Binding this (2Fe-2S)-binding protein from Pseudomonadota meant covering a chemically mixed surface, where nonpolar side chains on helices and loops lay among charged groups and exposed backbone. An 88-residue minibinder was edited against it, and each variant was compared with the reference, the best design up to that point. All structures and binding effects described here came from prediction, not from laboratory measurement.

Target: MPRRIKLQFNGCPVQCDVADHTTLAELIRDGLGAMGTKVACNQAACGACTVVLDDEAVFACHTLAAQADGGVLQTIEGLASGGTLHPLQQAFIEHDALQCGFCTPGMLMTLKASFDAGVPADRDRIARAISGNICRCGAYPSILDAACDAFAQRA

Starting binder: MEKINLFRKTAKEILEFARKQLKKFIKDEKELDKLIEELAALFLAGYFKPGEKYENNPAISESFKKKVKIIIEEDKNGDHYLILLPKN

This is the structural model for those sequences.
């Protein structure tokens, strides 16, 4: 049975009709047209689908869309809001922190949650924060370098 | 037609290529900088797929769509290439 939900999507109020079993990833991609959220494993095992819901990094492929009702949802499309790259995005470019780029949206959104939570610019703490995000291209050293750089610039 | 391999080049190399290509038809440096930052955000979001039409994509500004045509080609090995052309 469809139900109407209301949420803030990248700073914009939206209303969506969703089935009880519709995943957040399906809502984002199919309902909202935001194709930057990627689904690889669809088993909450790789983190490619990570988005920020109510300031928490979640796996959109195993979060129900109805759980976002009344919430604040942020995806990769909203990270560069206002036409200016986020420090994390700039650091990913500067440190060449991607290769194929499929894991990058989820990785950036996981890091955004920690960035906003004030996690220290400490390589081990950041490595722990992204432990649920798999990068098959082996870009982890560059990702950690970029994240440390961006986290340090918050001050 | 000039193109760059998205799978064998760094993000910096891809964006330098993009700036070189856009400079051919975008003369205002502030406009060029804005378009390059928007392109960088699209690249980091994994939007560049072969055959995809970008004119209806809500993540791309109307200013970008009016000035730049994005083409993604796939070769026989599955590598993706970026081509940037003036609109019209």
């Amino acid at each position: 049975m469809p139900r109407r939900i209301k949420l803030q999507f990248n700073g914009c109020p939206v209303q969506c009709d969703v089935a009880d079993h519709t995943t957040l990833a399906e809502l984002i991609r199919d309902g909202l047209g935001a194709m930057g959220t990627k689904v690889a494993c669809n088993q909450a095992a790789c983190g490619a689908c990570t988005v920020v819901l109510d300031d928490e990094a979640v796996f959109a492929c195993h979060t129900l869309a109805a759980q976002a009702d009344g919430g604040v949802l942020q995806t990769i499309e909203g990270l560069a809001s206002g036409g200016t790259l986020h420090p994390l995005q700039q650091a990913f470019i500067e440190h060449d922190a991607l290769q194929c780029g499929f894991c990058t949206p989820g990785m950036l959104m996981t890091l955004k949650a920690s960035f906003d939570a004030g996690v220290p610019a400490d390589r081990d703490r950041i490595a722990r924060a992204i432990s649920g995000n798999i990068c098959r291209c082996g870009a982890y050293p560059s990702i950690l370098d970029a994240a440390c750089d961006a986290f340090a610039q918050r001050a | 037609m000039e193109k760059i391999n998205l799978f064998r080049k760094t993000a910096k190399e891809i964006l330098e290529f993009a700036r070189k290509q856009l400079k051919k038809f975008i003369k205002d440096e502030k406009e060029l900088d804005k378009l390059i930052e928007e392109l960088a955000a699209l690249f980091l979001a994994g939007y560049f797929k072969p055959g995809e039409k970008y004119e209806n994509n809500p993540a791309i500004s109307e200013s970008f769509k009016k000035k730049v045509k994005i083409i993604i080609e796939e070769d026989k090995n599955g590598d993706h290439y970026l081509i940037l052309l003036p609109k019209n």

## Variant 1: L44I/A45G/K49V

Predicted binding after L44I/A45G/K49V was better than that of the starting design. In the binder's second helix, I44 kept target Q89 and L98 but lost I93, while G45 gave up alanine's backbone hydrogen bond to target K38 and packing on I76. Loop residue K49 had sat near target K38, so valine may have helped by removing repulsion. Binder E52 also gained target M35. No edit was isolated, and all three entered the reference.

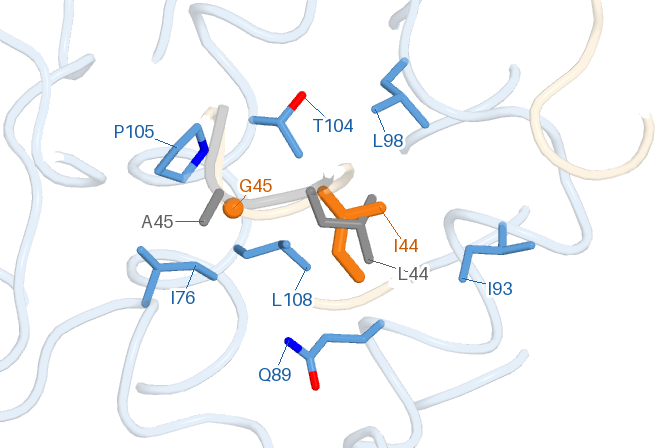
L44I and A45G near target I76, Q89, I93 and L98, with old side chains gray, new ones orange and target residues blue. The close-ups each come from a single predicted structure, whose polar contacts are dashed; the text counts only contacts that most of the models share.

## Variant 2: L15I/A41I

The L15I/A41I variant's computed affinity was about the same as the reference's. In the first helix, I15 loosened leucine's contact with target I93. In the second, I41 reached target A80, G83 and L85, where alanine had made little contact. Loss and gain may have cancelled, and neither edit was kept.

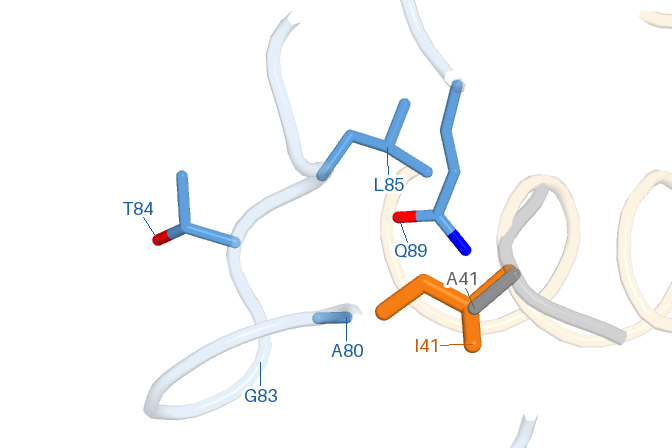
A41I beside target A80, G83 and L85.

## Variant 3: A11L/E52F

With A11L/E52F in place, the modelled binder engaged the target far worse. Binder A11 had rested on target I93 and made a backbone hydrogen bond to D96, while E52 had formed salt bridges with target R29 and K38. The pose shifted, removing these interactions and leaving F52 on target L85. Either larger side chain could have been responsible.

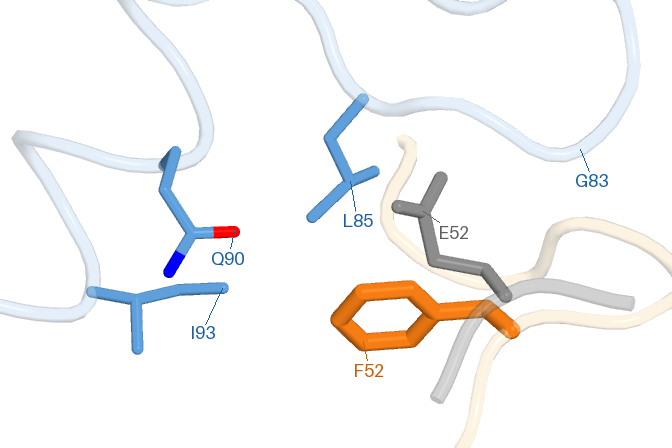
E52F near target L85 and I93, with the old binder laid onto the new pose.

## Variant 4: E37K

The E37K variant was predicted to bind worse. Glutamate in the binder's second helix had hydrogen-bonded to the backbone of target L85, whereas lysine only grazed G83 and L85. A lysine side chain cannot accept a hydrogen bond, which plausibly explained the cost.

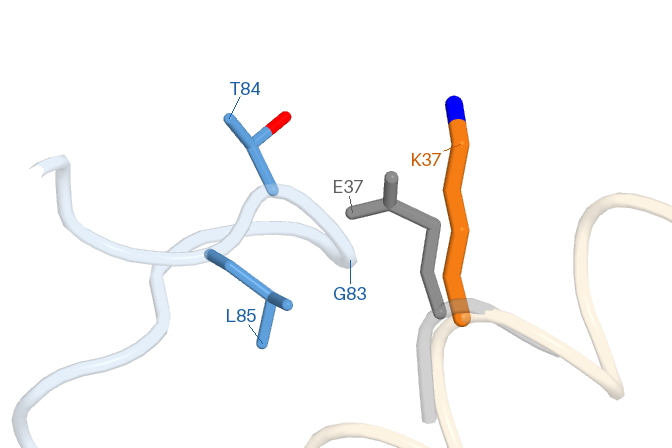
E37K beside target G83, T84 and L85.

## Variant 5: I44L

Computed binding after I44L was better than that of the reference. Leucine regained target I93 while keeping Q89 and L98. It branches farther from the backbone than isoleucine and favors helices more, so it probably fitted this largely nonpolar patch better. This became the reference, retaining G45 and V49.

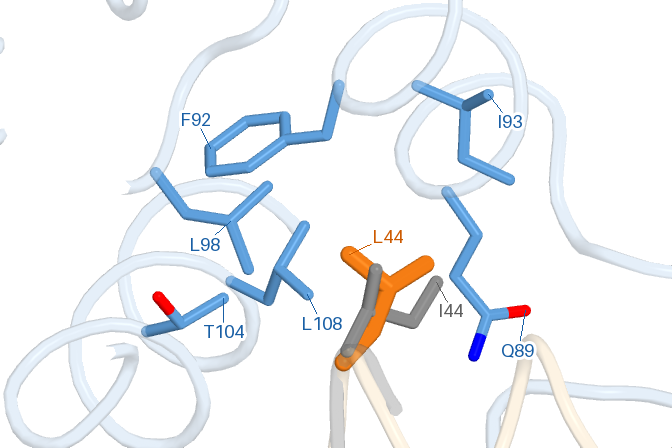
I44L among target Q89, I93 and L98.

## Variant 6: E37K/A59S

The E37K/A59S variant's predicted affinity roughly matched the reference's. Binder K37 again lost the hydrogen bond to target L85, while loop residue S59 kept alanine's packing on target E77 and added a hydrogen bond to its backbone. That may have compensated, although the reference had also changed since E37K was tried alone. Neither edit was kept.

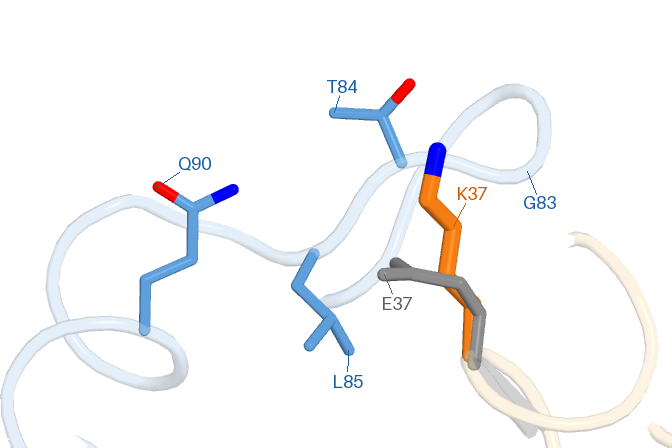
E37K near target G83, L85 and Q90.

## Variant 7: A41E/L44I

With A41E/L44I in place, predicted engagement was far worse, and no reliable binding arrangement emerged. Binder A41 had lain at the edge of target L85 and Q89. Because I44 had been tolerated earlier, suspicion fell mainly on placing a charge beside that leucine, though A41E was never tested alone.

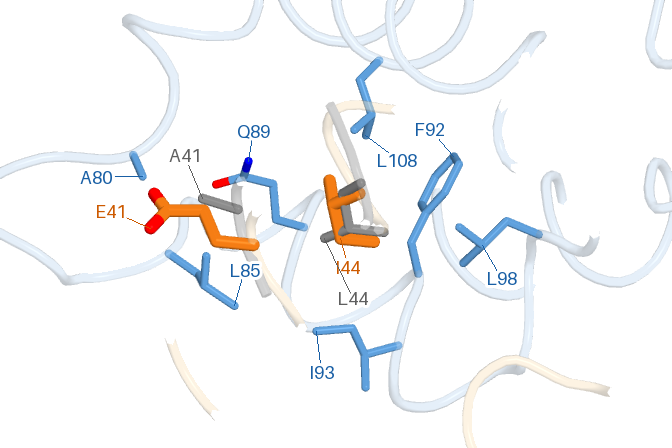
L44I and A41E near target L85, Q89, I93 and L98.

## Variant 8: L6P/L15H/F43L

The L6P/L15H/F43L variant bound far worse in the prediction and could not be placed with confidence. Binder L6 had only brushed target Q99, but L15 had covered target I93 and F43 had covered L98. Weakening both nonpolar contacts could have explained this, as could proline's constraint on the backbone.

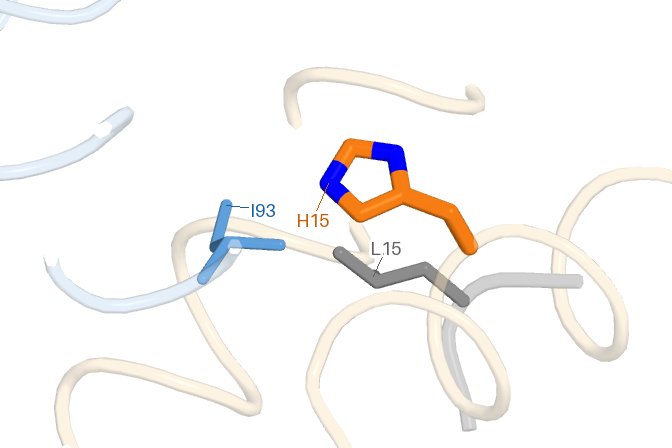
L15H beside target I93, with the variant laid onto the earlier design's pose.

## Variant 9: K12V/G45F

Modelled binding after K12V/G45F was far worse, with no dependable pose. Valine could not reproduce binder K12's salt bridge with target E94. Binder G45 had sat just off target G36, K38, I76 and P105, where a phenyl ring probably lacked room. The two effects were not separated.

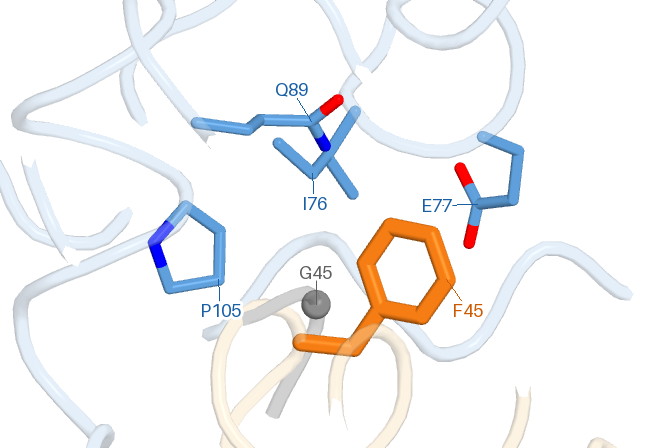
G45F near target I76, E77 and P105.

## Variant 10: G45A/E52R

The G45A/E52R variant's expected affinity was lower than the reference's. Binder A45 restored packing on target I76 and the backbone hydrogen bond to K38. However, R52 lost glutamate's salt bridge with target K38, and binder P58 left target E77. Positive charge near that lysine may have hurt, but alanine could not be cleared.

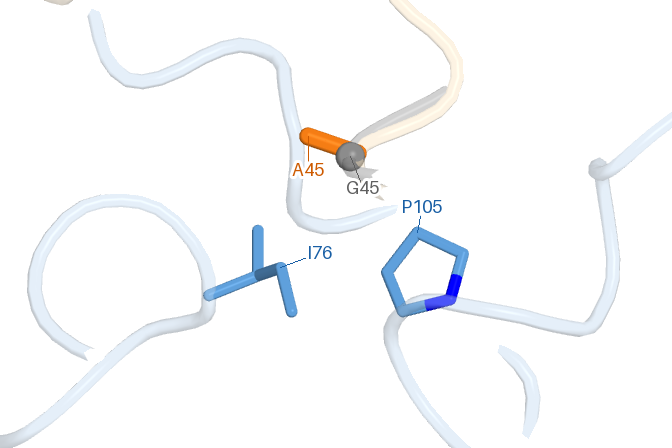
G45A beside target I76 and P105.

## Variant 11: R8S/Y47V

With R8S/Y47V in place, computed engagement was far worse. Binder position 8 made no stable contact before or after. Loop residue Y47 had packed on target M35, G36 and E77, hydrogen-bonding to E77 and the backbone of the other two. Valine, short and without a hydroxyl, kept none of this and was the likelier cause.

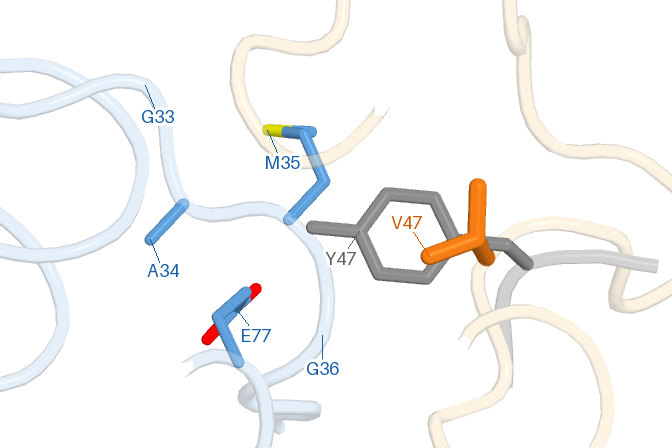
Y47V near target M35, G36 and E77.

## Variant 12: F43Y/V49L

The F43Y/V49L variant was predicted to bind better. Binder Y43 kept the ring on target L98, and L49 reached target F102, whereas valine had lacked a stable partner. Binder P58 moved from target E77 to F9. The added nonpolar packing was a plausible source of the gain, though neither edit was isolated. Both entered the reference.

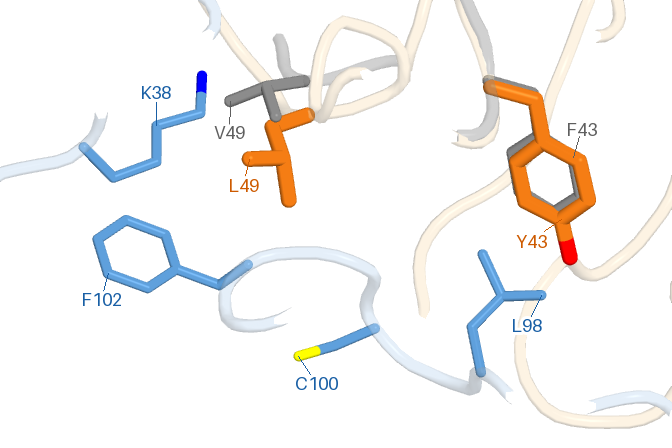
F43Y and V49L near target K38, L98 and F102.

## Variant 13: Y43H/A59E

Predicted binding after Y43H/A59E was worse than that of the reference. Binder H43 still met target L98, and E59 still met target E77, while binder N57 gained E77 and binder E52 lost target M35. A smaller, more polar ring on the leucine, or two neighboring carboxylates, may have been unfavorable.

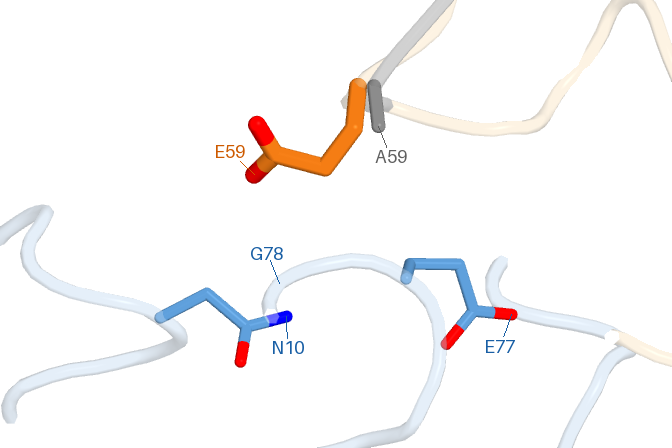
A59E near target N10, E77 and G78.

## Variant 14: E52S

The E52S variant's modelled affinity was essentially unchanged. Serine lost both the packing on target M35 and the salt bridge with K38, so these seemed dispensable. That suggested the setbacks with F52 and R52 came from the introduced side chains or their accompanying edits. The reference kept E52.

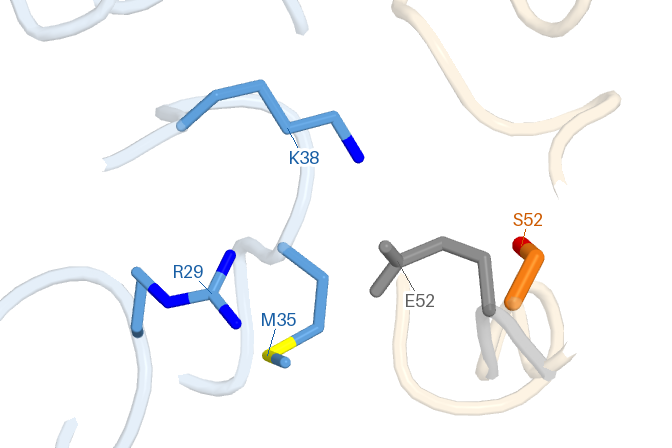
E52S near target R29, M35 and K38.

## Variant 15: T10S/L44F/Y47N

With T10S/L44F/Y47N in place, the target was engaged far worse in the model. Binder F44 added target L85 and L108 to leucine's partners, but S10 loosened from target D96, N47 lost tyrosine's packing and hydrogen bonds, and binder K12 parted from target E94. The result again pointed to Y47, though the bulkier F44 may also have disturbed the fit.

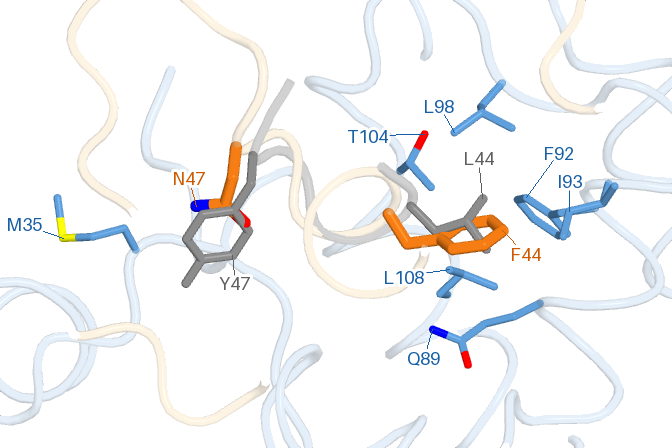
L44F and Y47N near target M35, Q89, I93 and L98.

## Variant 16: K9E/Y43F/G46M

The K9E/Y43F/G46M variant was expected to bind far worse. Binder G46 had made a backbone hydrogen bond to target K38, whereas methionine packed on target G36, I76 and E77. Binder Y47 lost target M35, F43 left target L98, and E9 lost lysine's faint contact with target D96. Since F43 had served in earlier references, methionine displacing the loop was a reasonable, unproven explanation.

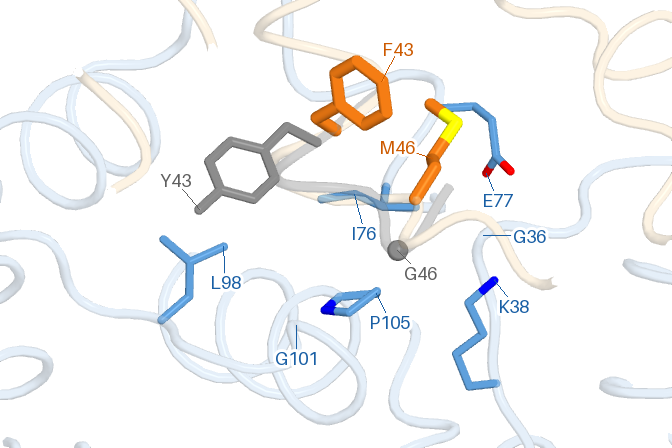
G46M and Y43F near target G36, K38, I76, E77 and L98.

## Variant 17: A11F/L44H

Computed binding after A11F/L44H was far worse than that of the reference. Binder F11 retained alanine's contacts with target I93 and D96. H44 hydrogen-bonded to target Q89 and reached L108 but lost L98, and binder P58 left target F9. Burying a polar ring may have been costly, though the contacts did not clearly explain so large a drop.

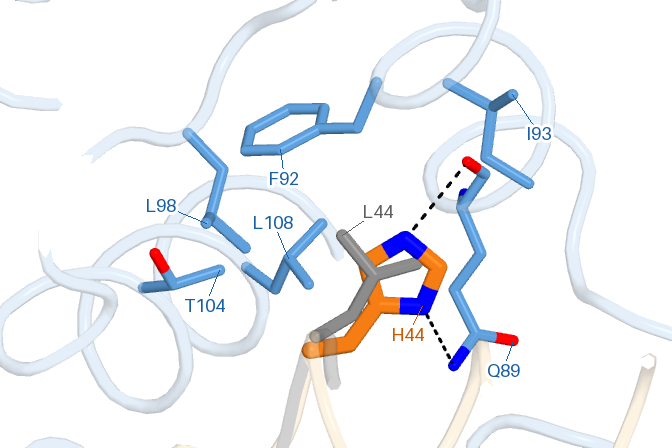
L44H among target Q89, I93, L98 and L108.

## What the predictions favored

The best design was variant 12, carrying F43Y/A45G/K49L relative to the start. Its predicted binding was far better than the starting design's, with a confidently modelled interface.

Final binder: MEKINLFRKTAKEILEFARKQLKKFIKDEKELDKLIEELAALYLGGYFLPGEKYENNPAISESFKKKVKIIIEEDKNGDHYLILLPKN

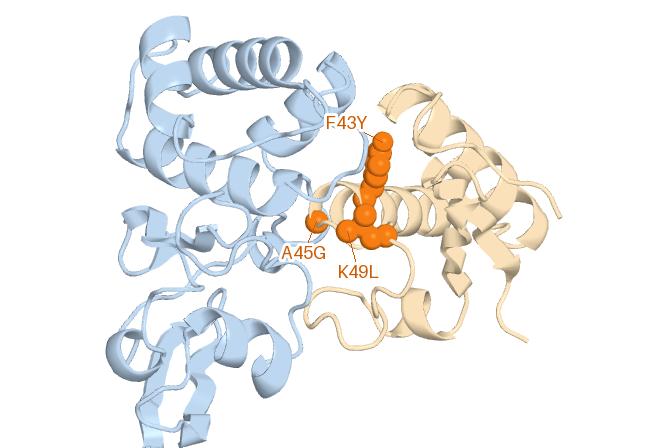
The final complex, with the target pale blue, the binder pale orange and side chains differing from the start as orange spheres.

The predictions favored nonpolar cover over target I93 and L98, supplied by binder L44, a tyrosine or phenylalanine at 43, and A11 and L15. Leucine over isoleucine at 44 was the only gain isolated. In the adjoining binder loop, they favored Y47 against target M35, G36 and E77, glycines at 45 and 46, and leucine at 49 reaching target F102. Binder E37 supplied a useful hydrogen bond to the backbone of target L85, and K12 paired with target E94, whereas E52's salt bridge appeared optional.

Judging mostly from combined edits, the predictions argued against bulk at binder positions 11, 45 and 46, rings at 44, smaller replacements for Y47, positive charge near target K38, and negative charge at 41 or 59. Extra contacts alone did not ensure better predicted binding.